# Shaping a minibinder against a Pseudoalteromonas GAF domain protein

The target is a GAF domain-containing protein from Pseudoalteromonas.

Target sequence: MGNITNLTIQLSKPTLSVSAKLKIICKAIKQLVPSADRVSLWAFTEQKSEIFCLMCLNEANEFEFGQILKKNQFTPYFDYILQNRILNAGDARTHTVTQCFTDSYFEPLNIHSLLDLIFHYDFVPTGVICCEHTEQAIEWQESDITALQRIASLTTLFFAKDIAEIGLSQSELTAALNQP

Starting binder sequence: NVKKLKKAIKKIIDKLDPEERKEFRKALKRRGFDRILEDENPSFRSEFQLLMFLFSFIEDSGLSDDEKEEFYEDLEEILEDLLDEFDDAIRNR

Predicted complex (target, then binder):
């Protein structure tokens, strides 16, 4: 039984909270993308001027949520992800789209590579799946991209309408994610 | 993928004991999945929700591990086909 089928079965259980489902997705991404030291899911909020971290599985295998990244601080990144579906930044600190993160985001977290897949609902950008590699820059493999594309399809089918509708405000998202 | 889903449902019904079969049919109707099976052009989300229900029901059933694995193989093929069609539809808008 394949990894995508196993993930689908786990997510199909009706008693799981949104928080629990997001954690399951993060774990699956980390298993399928072995170079991902950090894995996170983000929703576009505030009329796409921000992304809100729905869930992050960090390099210490701890779950976090609630971080906000703003377009006015990271403009080249937002301009790109609102118009593209894949951002492959093997050397994220020099990539023209992602180098804006270097001082305030990448350096404190020792991040060197970034692979983002932007998922949509009804042809509108709705969220981001983000994989990050620490310590040194690496080259993302085609299998990494293929795995993220499949996860994005599942995330869209399970959640994208709910994320787009529930994530109208940061307070509503925080309340939903704090439910066990 | 409606034809494959109908075939899978028939196979499941044939293997379930009478009590599980009754519960399975009740759950299908209660969730409106019988309407999806009659729809000539169901949405990706509705086919996906039916498929997720089938996975969940098989997992929780009293079927043997060998019987469950056979159904998982059938359902896995349907899932992969559905995801391929969904991805193609997104790419083509």
């Amino acid at each position: 039984m394949g990894n995508i089928t196993n993930l689908t079965i786990q997510l199909s259980k009706p008693t799981l909270s949104v928080s629990a489902k997001l954690k399951i997705i993060c774990k699956a991404i980390k298993q399928l993308v072995p170079s991902a030291d950090r894995v996170s899911l983000w929703a576009f909020t505030e009329q796409k001027s921000e992304i809100f971290c729905l869930m992050c599985l960090n390099e210490a295998n701890e779950f976090e949520f609630g971080q906000i990244l703003k377009k006015n601080q990271f403009t080249p990144y937002f301009d790109y992800i609102l118009q593209n579906r894949i951002l492959n930044a093997g050397d994220a600190r020099t990539h023209t789209v992602t180098q804006c993160f270097t001082d305030s985001y990448f350096e404190p977290l020792n991040i060197h590579s970034l692979l983002d897949l932007i998922f949509h609902y009804d042809f509108v950008p709705t969220g981001v799946i983000c994989c990050e590699h620490t310590e040194q820059a690496i080259e993302w493999q085609e299998s990494d991209i293929t795995a993220l594309q499949r996860i994005a399809s599942l995330t869209t089918l399970f959640f994208a309408k709910d994320i787009a509708e529930i994530g109208l405000s940061q307070s509503e998202l925080t309340a939903a994610l704090n439910q066990p | 993928n409606v034809k494959k889903l109908k075939k899978a449902i028939k196979k499941i019904i044939d293997k379930l004991d009478p009590e599980e079969r009754k519960e399975f049919r009740k759950a299908l109707k209660r969730r409106g999945f019988d309407r999806i099976l009659e729809d000539e052009n169901p949405s990706f989300r509705s086919e996906f929700q039916l498929l997720m229900f089938l996975f969940s029901f098989i997992e929780d059933s009293g079927l043997s591990d060998d019987e469950k694995e056979e159904f998982y193989e059938d359902l896995e093929e349907i899932l992969e086909d559905l995801l391929d069609e969904f991805d193609d539809a997104i790419r083509n808008r």

All structures and outcomes described here are computed predictions, plausible but not verified by measurement.

## The binder's C-terminal end

Round 1. What does Ala89→Asp + Arg93→His do, in helix 5 and the tail of the starting binder?

Result: A predicted gain, and this design becomes the parent for subsequent mutations. Asp89 only grazes target Phe123, as alanine does, and His93 takes over arginine's contact with that ring. Elsewhere, binder Phe44, Glu76 and Leu79 gain contact with target Leu157, Met1 and Thr5, respectively, while binder Phe48 leaves target Leu154. Neither mutation can be credited alone.

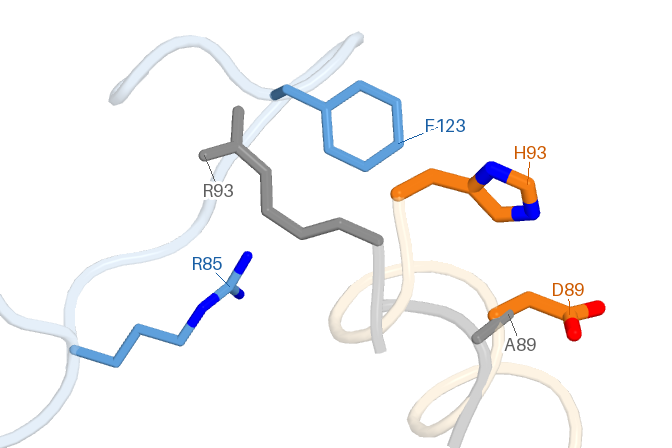
Arg93→His + Ala89→Asp near target Arg85 and Phe123, with old side chains gray, new ones orange and target residues blue. The close-ups each come from a single predicted structure, whose polar contacts are dashed; the description keeps to bonds found in a majority of the models.

Round 2. How does Ile90→Val, late in helix 5, compare with the parent?

Result: It is predicted to be neutral, so the parent stays. Isoleucine merely brushes target Arg85, Phe123 and Thr156, and the shorter valine brushes only Arg85. Such glancing contacts probably contribute little.

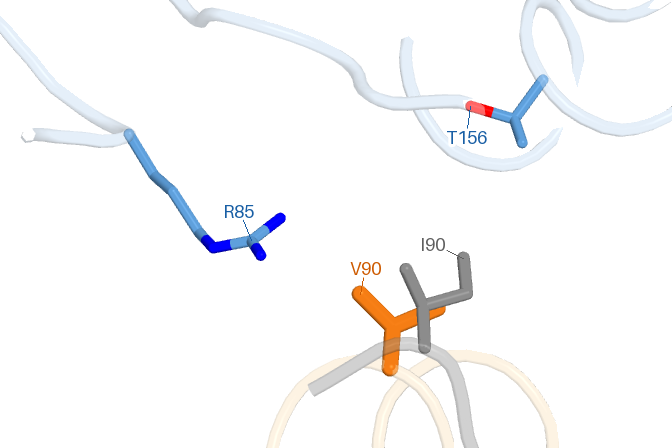
Ile90→Val beside target Arg85 and Thr156.

## The central faces of helices 4 and 5

Round 3. What follows from Met52→Lys + Leu79→His, in helices 4 and 5 respectively?

Result: The pair outperforms the parent in silico and is carried forward. Met52 lies against target Thr8, whereas Lys52 meets target Phe158. Leu79 rests on target Thr5 and Thr8; His79 hydrogen-bonds to both and fits against target Ile4 and Thr8. A polar ring plausibly suits these threonine hydroxyls, although its effect is not separated from the lysine's.

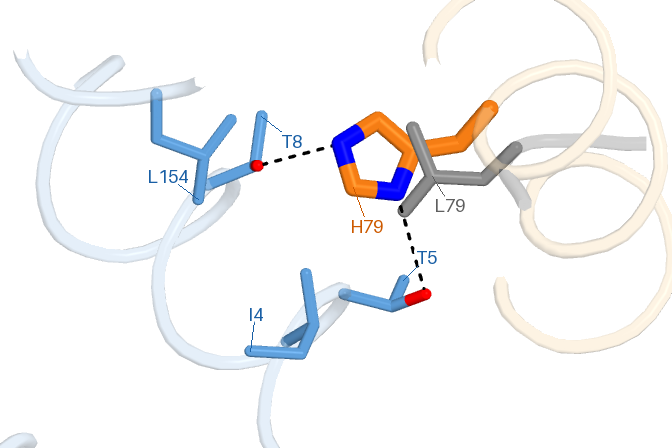
Leu79→His among target Ile4, Thr5, Thr8 and Leu154.

Round 4. What is the effect of Leu83→Phe in helix 5?

Result: A large predicted loss, so leucine stays. Leu83 sits against target Arg150 and Leu154, and the ring also reaches target Ile4, Ser153 and Leu157. However, binder Glu76 loses its hydrogen bond to target Thr5, binder Glu80 its salt bridge to target Arg150, and binder Phe44 its contact with target Leu157. The added bulk may disturb the fit of its neighbours.

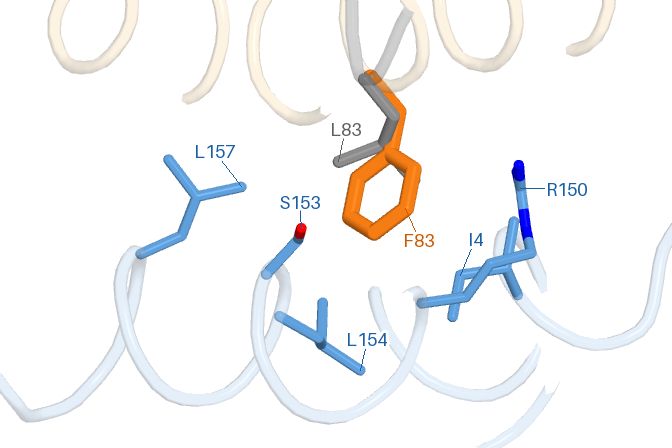
Leu83→Phe with target Ile4, Arg150, Ser153, Leu154 and Leu157.

Round 5. How does Phe55→Trp + Ile90→Gln fare, in helices 4 and 5?

Result: It is computed to be strongly unfavorable and is dropped. Phe55 covers target Thr5, Thr8 and Ile9, while Trp55 trades Thr8 for target Met1. Binder Tyr72 loses that methionine, and binder Phe44 and Phe48 also lose contacts. Position 90 just shifts its faint touch from target Arg85 to Phe123. Crowding by the larger ring is a possible cause, though not an isolated one.

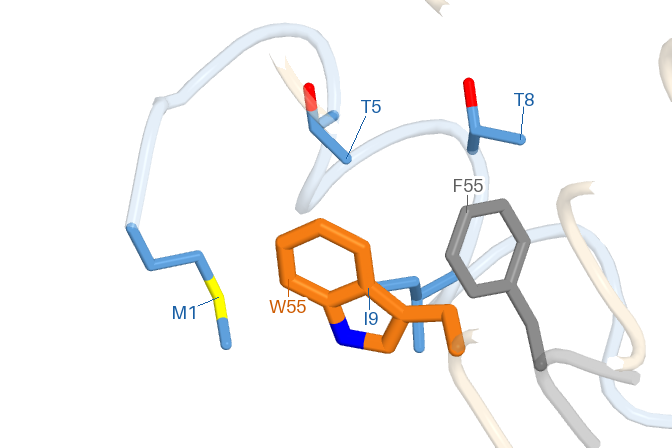
Phe55→Trp beside target Met1, Thr5, Thr8 and Ile9.

Round 6. What happens with Leu83→Trp in helix 5?

Result: It underperforms by a wide margin in silico and is not kept. Leucine nestles against target Arg150 and Leu154, but the tryptophan variant cannot be placed reliably on the target. Together with the phenylalanine result, this suggests the site has little room for an aromatic ring.

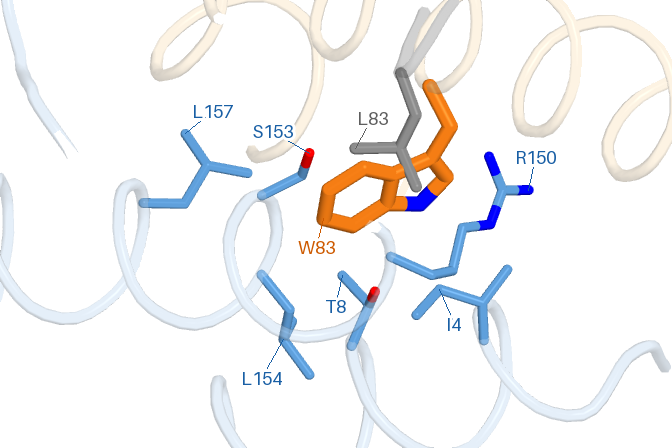
Leu83→Trp with target residues including Ile4, Arg150 and Leu154.

Round 7. What does Arg45→Val + Phe48→Met do in helix 4?

Result: The pair is predicted to be strongly deleterious, and the parent stands. In the parent, Arg45 skims target Tyr121 and Phe48 lies against target Leu157 and Phe158. The variant has no dependable modelled arrangement, so contacts cannot explain the loss or assign it to either mutation.

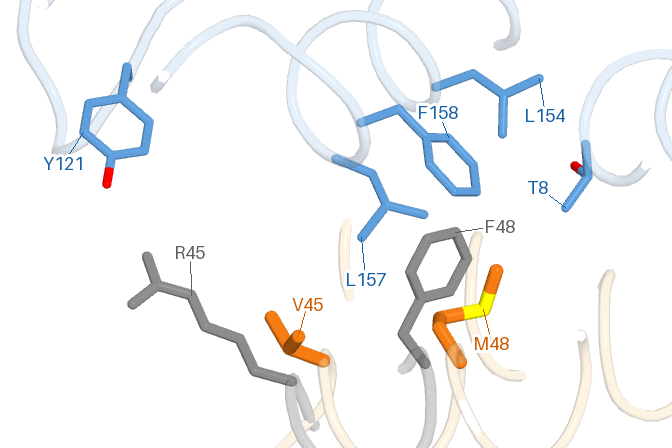
Phe48→Met + Arg45→Val with target residues including Tyr121, Leu157 and Phe158.

## Around the target's N-terminus

Round 8. How does Lys52→Ile + Phe55→His + Glu69→Ile + Glu76→Lys, spanning helices 4 and 5, compare?

Result: A large predicted loss, and none is kept. Binder Glu76 touches target Met1 and Thr5 and hydrogen-bonds to Thr5 and the backbone of target Gly2; lysine merely rests against Gly2. His55 retains only target Ile9, Ile52 moves from target Phe158 to Thr8 and Ile9, and Ile69 gives up a faint touch on target Met1. Binder Tyr72 and Phe44 lose contacts too. Losing the hydrogen-bond acceptor at position 76 is one plausible cause among several.

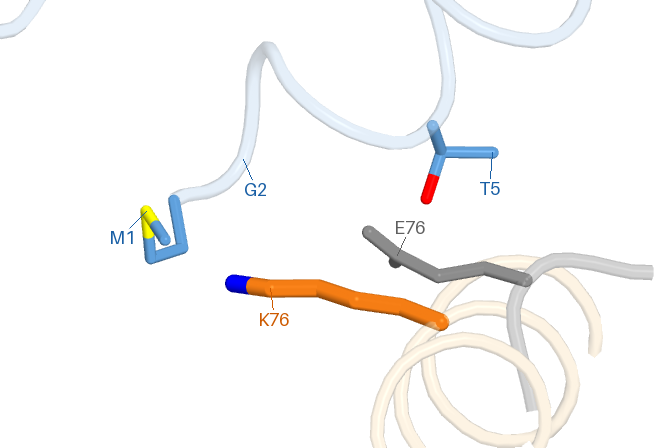
Glu76→Lys near target Met1, Gly2 and Thr5.

Round 9. What does Glu76→Ile, in helix 5, do on its own?

Result: It is computed to be highly unfavorable, so glutamate stays. Isoleucine's side chain cannot hydrogen-bond to target Gly2 or Thr5. The binder adopts a different placement, with Ile76 against target Leu154, which suggests that glutamate helps set how the two proteins align.

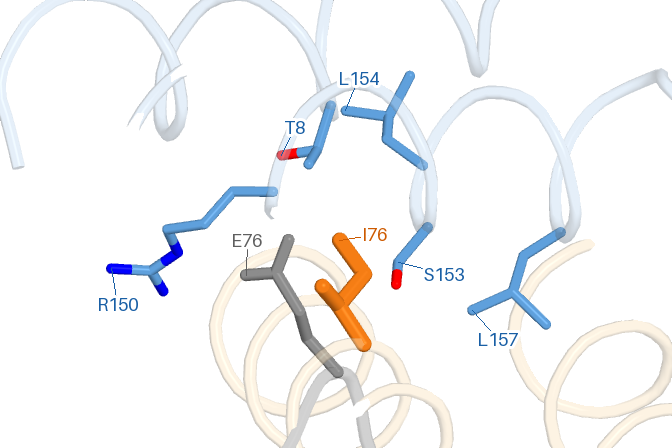
Glu76→Ile, with the old binder overlaid on the new placement, near target Thr8, Arg150, Ser153, Leu154 and Leu157.

Round 10. What follows from Glu76→Asp + Phe86→Leu, both in helix 5?

Result: The variant greatly underperforms in silico and is set aside. Asp76 keeps the hydrogen bond to target Thr5 but loses target Gly2 and Met1. Leu86 keeps target Ser153 and Leu157 but loses Thr156. New contacts from binder Glu69 and Ile90 do not compensate. Both replacements preserve general chemistry while shortening the side chain, so reach may matter at either site.

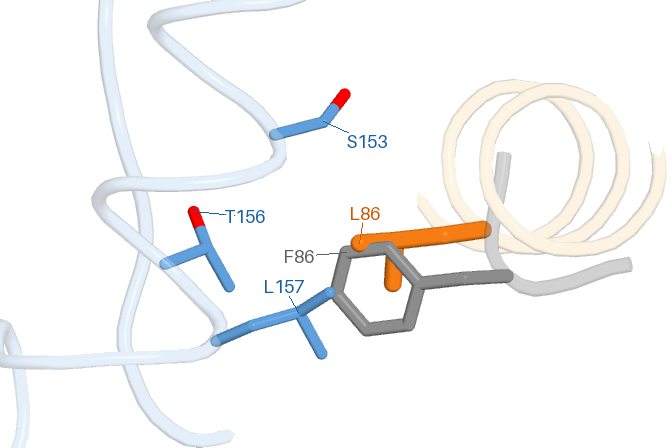
Phe86→Leu beside target Ser153, Thr156 and Leu157.

## Along the contact helices and their surroundings

Round 11. What is the effect of Asp87→Glu in helix 5?

Result: It is predicted to be beneficial and gives the new parent. Both acids form a salt bridge with target Arg150 and a hydrogen bond with target Ser153. Glutamate also lays its side chain against these residues, so its extra methylene probably improves the fit while preserving the polar bonds.

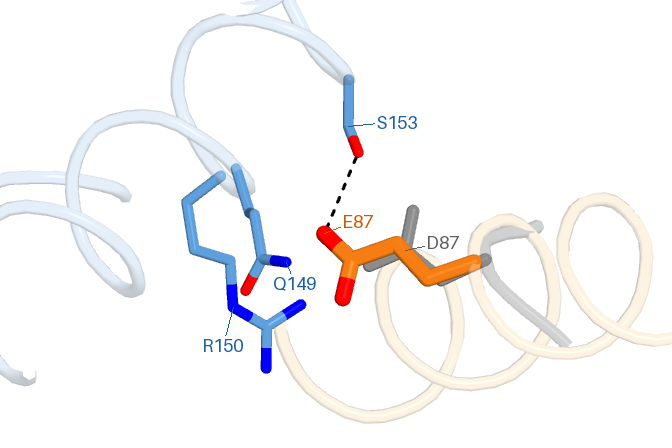
Asp87→Glu with target Gln149, Arg150 and Ser153.

Round 12. How does Phe48→Val + Ile90→Leu fare, in helices 4 and 5?

Result: The pair is computed to be about neutral and is not adopted. Val48 keeps phenylalanine's contacts with target Leu157 and Phe158. Leu90 settles against target Arg85 and His120, where isoleucine only grazes Arg85. A ring seems dispensable at position 48, though the two mutations could offset each other.

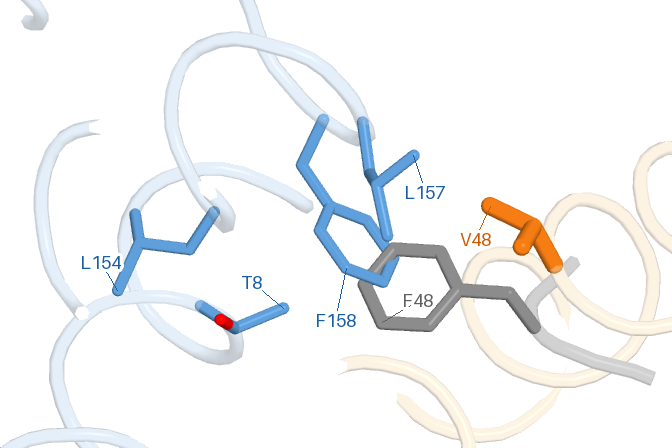
Phe48→Val near target Thr8, Leu154, Leu157 and Phe158.

Round 13. What happens with Phe55→Tyr + His93→Ile, in helix 4 and the tail?

Result: The predicted loss is large, and the parent remains. Tyr55 still covers target Thr5, Thr8 and Ile9, and Ile93 still meets target Phe123. Yet binder Glu76 and His79 both lose their hydrogen bonds to Thr5, and Glu76 leaves target Met1. The added hydroxyl may upset this polar network, although the tail mutation could also contribute.

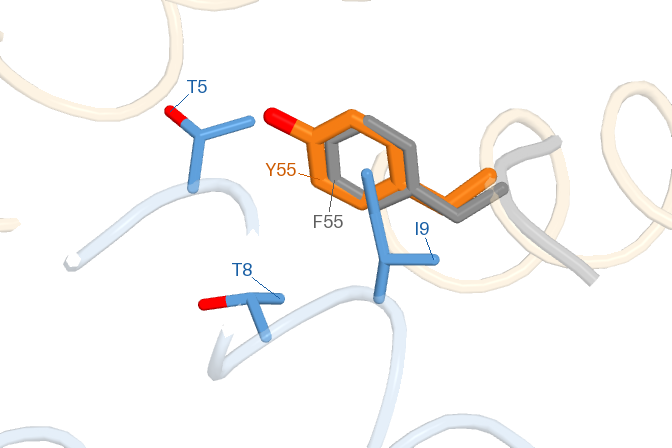
Phe55→Tyr beside target Thr5, Thr8 and Ile9.

Round 14. What does Phe48→Val + Ser56→Met + Glu76→His + His93→Leu do, across both contact helices and the tail?

Result: The set is predicted to be deleterious and is dropped. Val48 and Leu93 keep their predecessors' partners, and Met56 leans on target Pro14, which serine only skims. His76 still hydrogen-bonds to target Thr5 but loses target Met1 and the Gly2 backbone. This echoes the other replacements of Glu76, without isolating the cause.

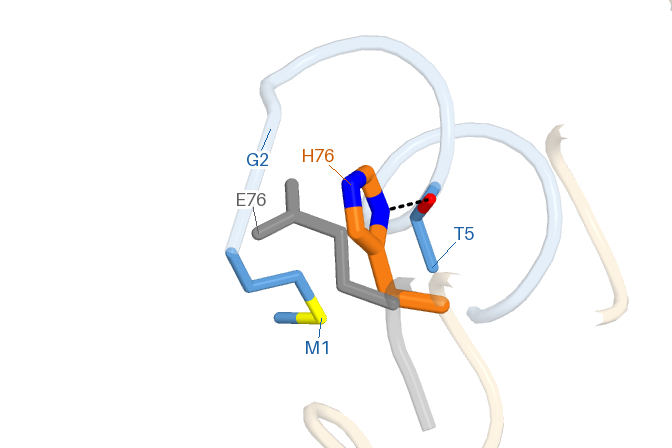
Glu76→His near target Met1, Gly2 and Thr5.

Round 15. How does Lys10→Gln + Gln49→Glu + Phe71→Leu + Glu77→Pro, spread over helices 1, 4 and 5, compare?

Result: It outperforms the parent in silico and is kept. None of these positions holds a consistent contact with the target, before or after. Binder Glu69 gains a hydrogen bond to the backbone of target Met1, but that bond also appears in rounds 10 and 13, so contacts leave the gain unexplained.

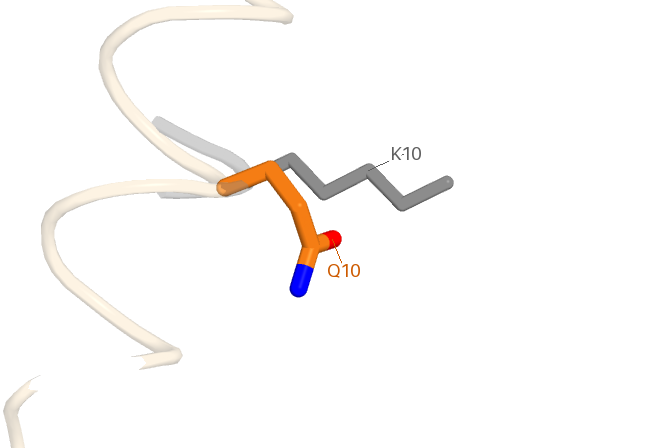
Lys10→Gln, with no target residue near enough to be drawn.

## The whole interface

The round 15 design is the best overall, with a large predicted gain over the start and a confidently modelled interface.

Final binder sequence: NVKKLKKAIQKIIDKLDPEERKEFRKALKRRGFDRILEDENPSFRSEFELLKFLFSFIEDSGLSDDEKEELYEDLEPIHEDLLDEFEDDIRNH

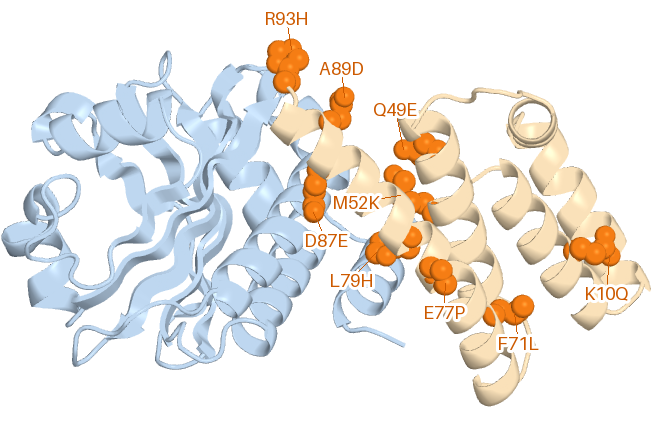
The final complex, with the target pale blue, the binder pale orange and side chains that differ from the start as orange spheres.

At the target's N-terminus, the predictions favor a glutamate at binder position 76, long enough to hydrogen-bond to both target Gly2 and Thr5. Binder His79, introduced together with Lys52, offers a polar ring to target Thr5 and Thr8, while binder Phe55 and Tyr72 give aromatic cover to target Ile9.

Around target Arg150, they favor acids at binder positions 80, 84 and 87, with glutamate preferred to aspartate at 87. Target Leu154, Leu157 and Phe158 call for nonpolar partners, supplied by binder Leu83, Phe86, Phe44 and Phe48; valine may also serve at 48. Binder His93 meets target Phe123 at the edge, where binder position 90 appears tolerant of similar aliphatic side chains.

The predictions argue against aromatic bulk at binder position 83 and against replacing Glu76. Changes to binder Phe55, Phe86 or Arg45 also accompany large predicted losses, though only in combination with other mutations. Overall, they favor side chains that fit the available space while preserving the polar bonds to target Thr5 and Arg150.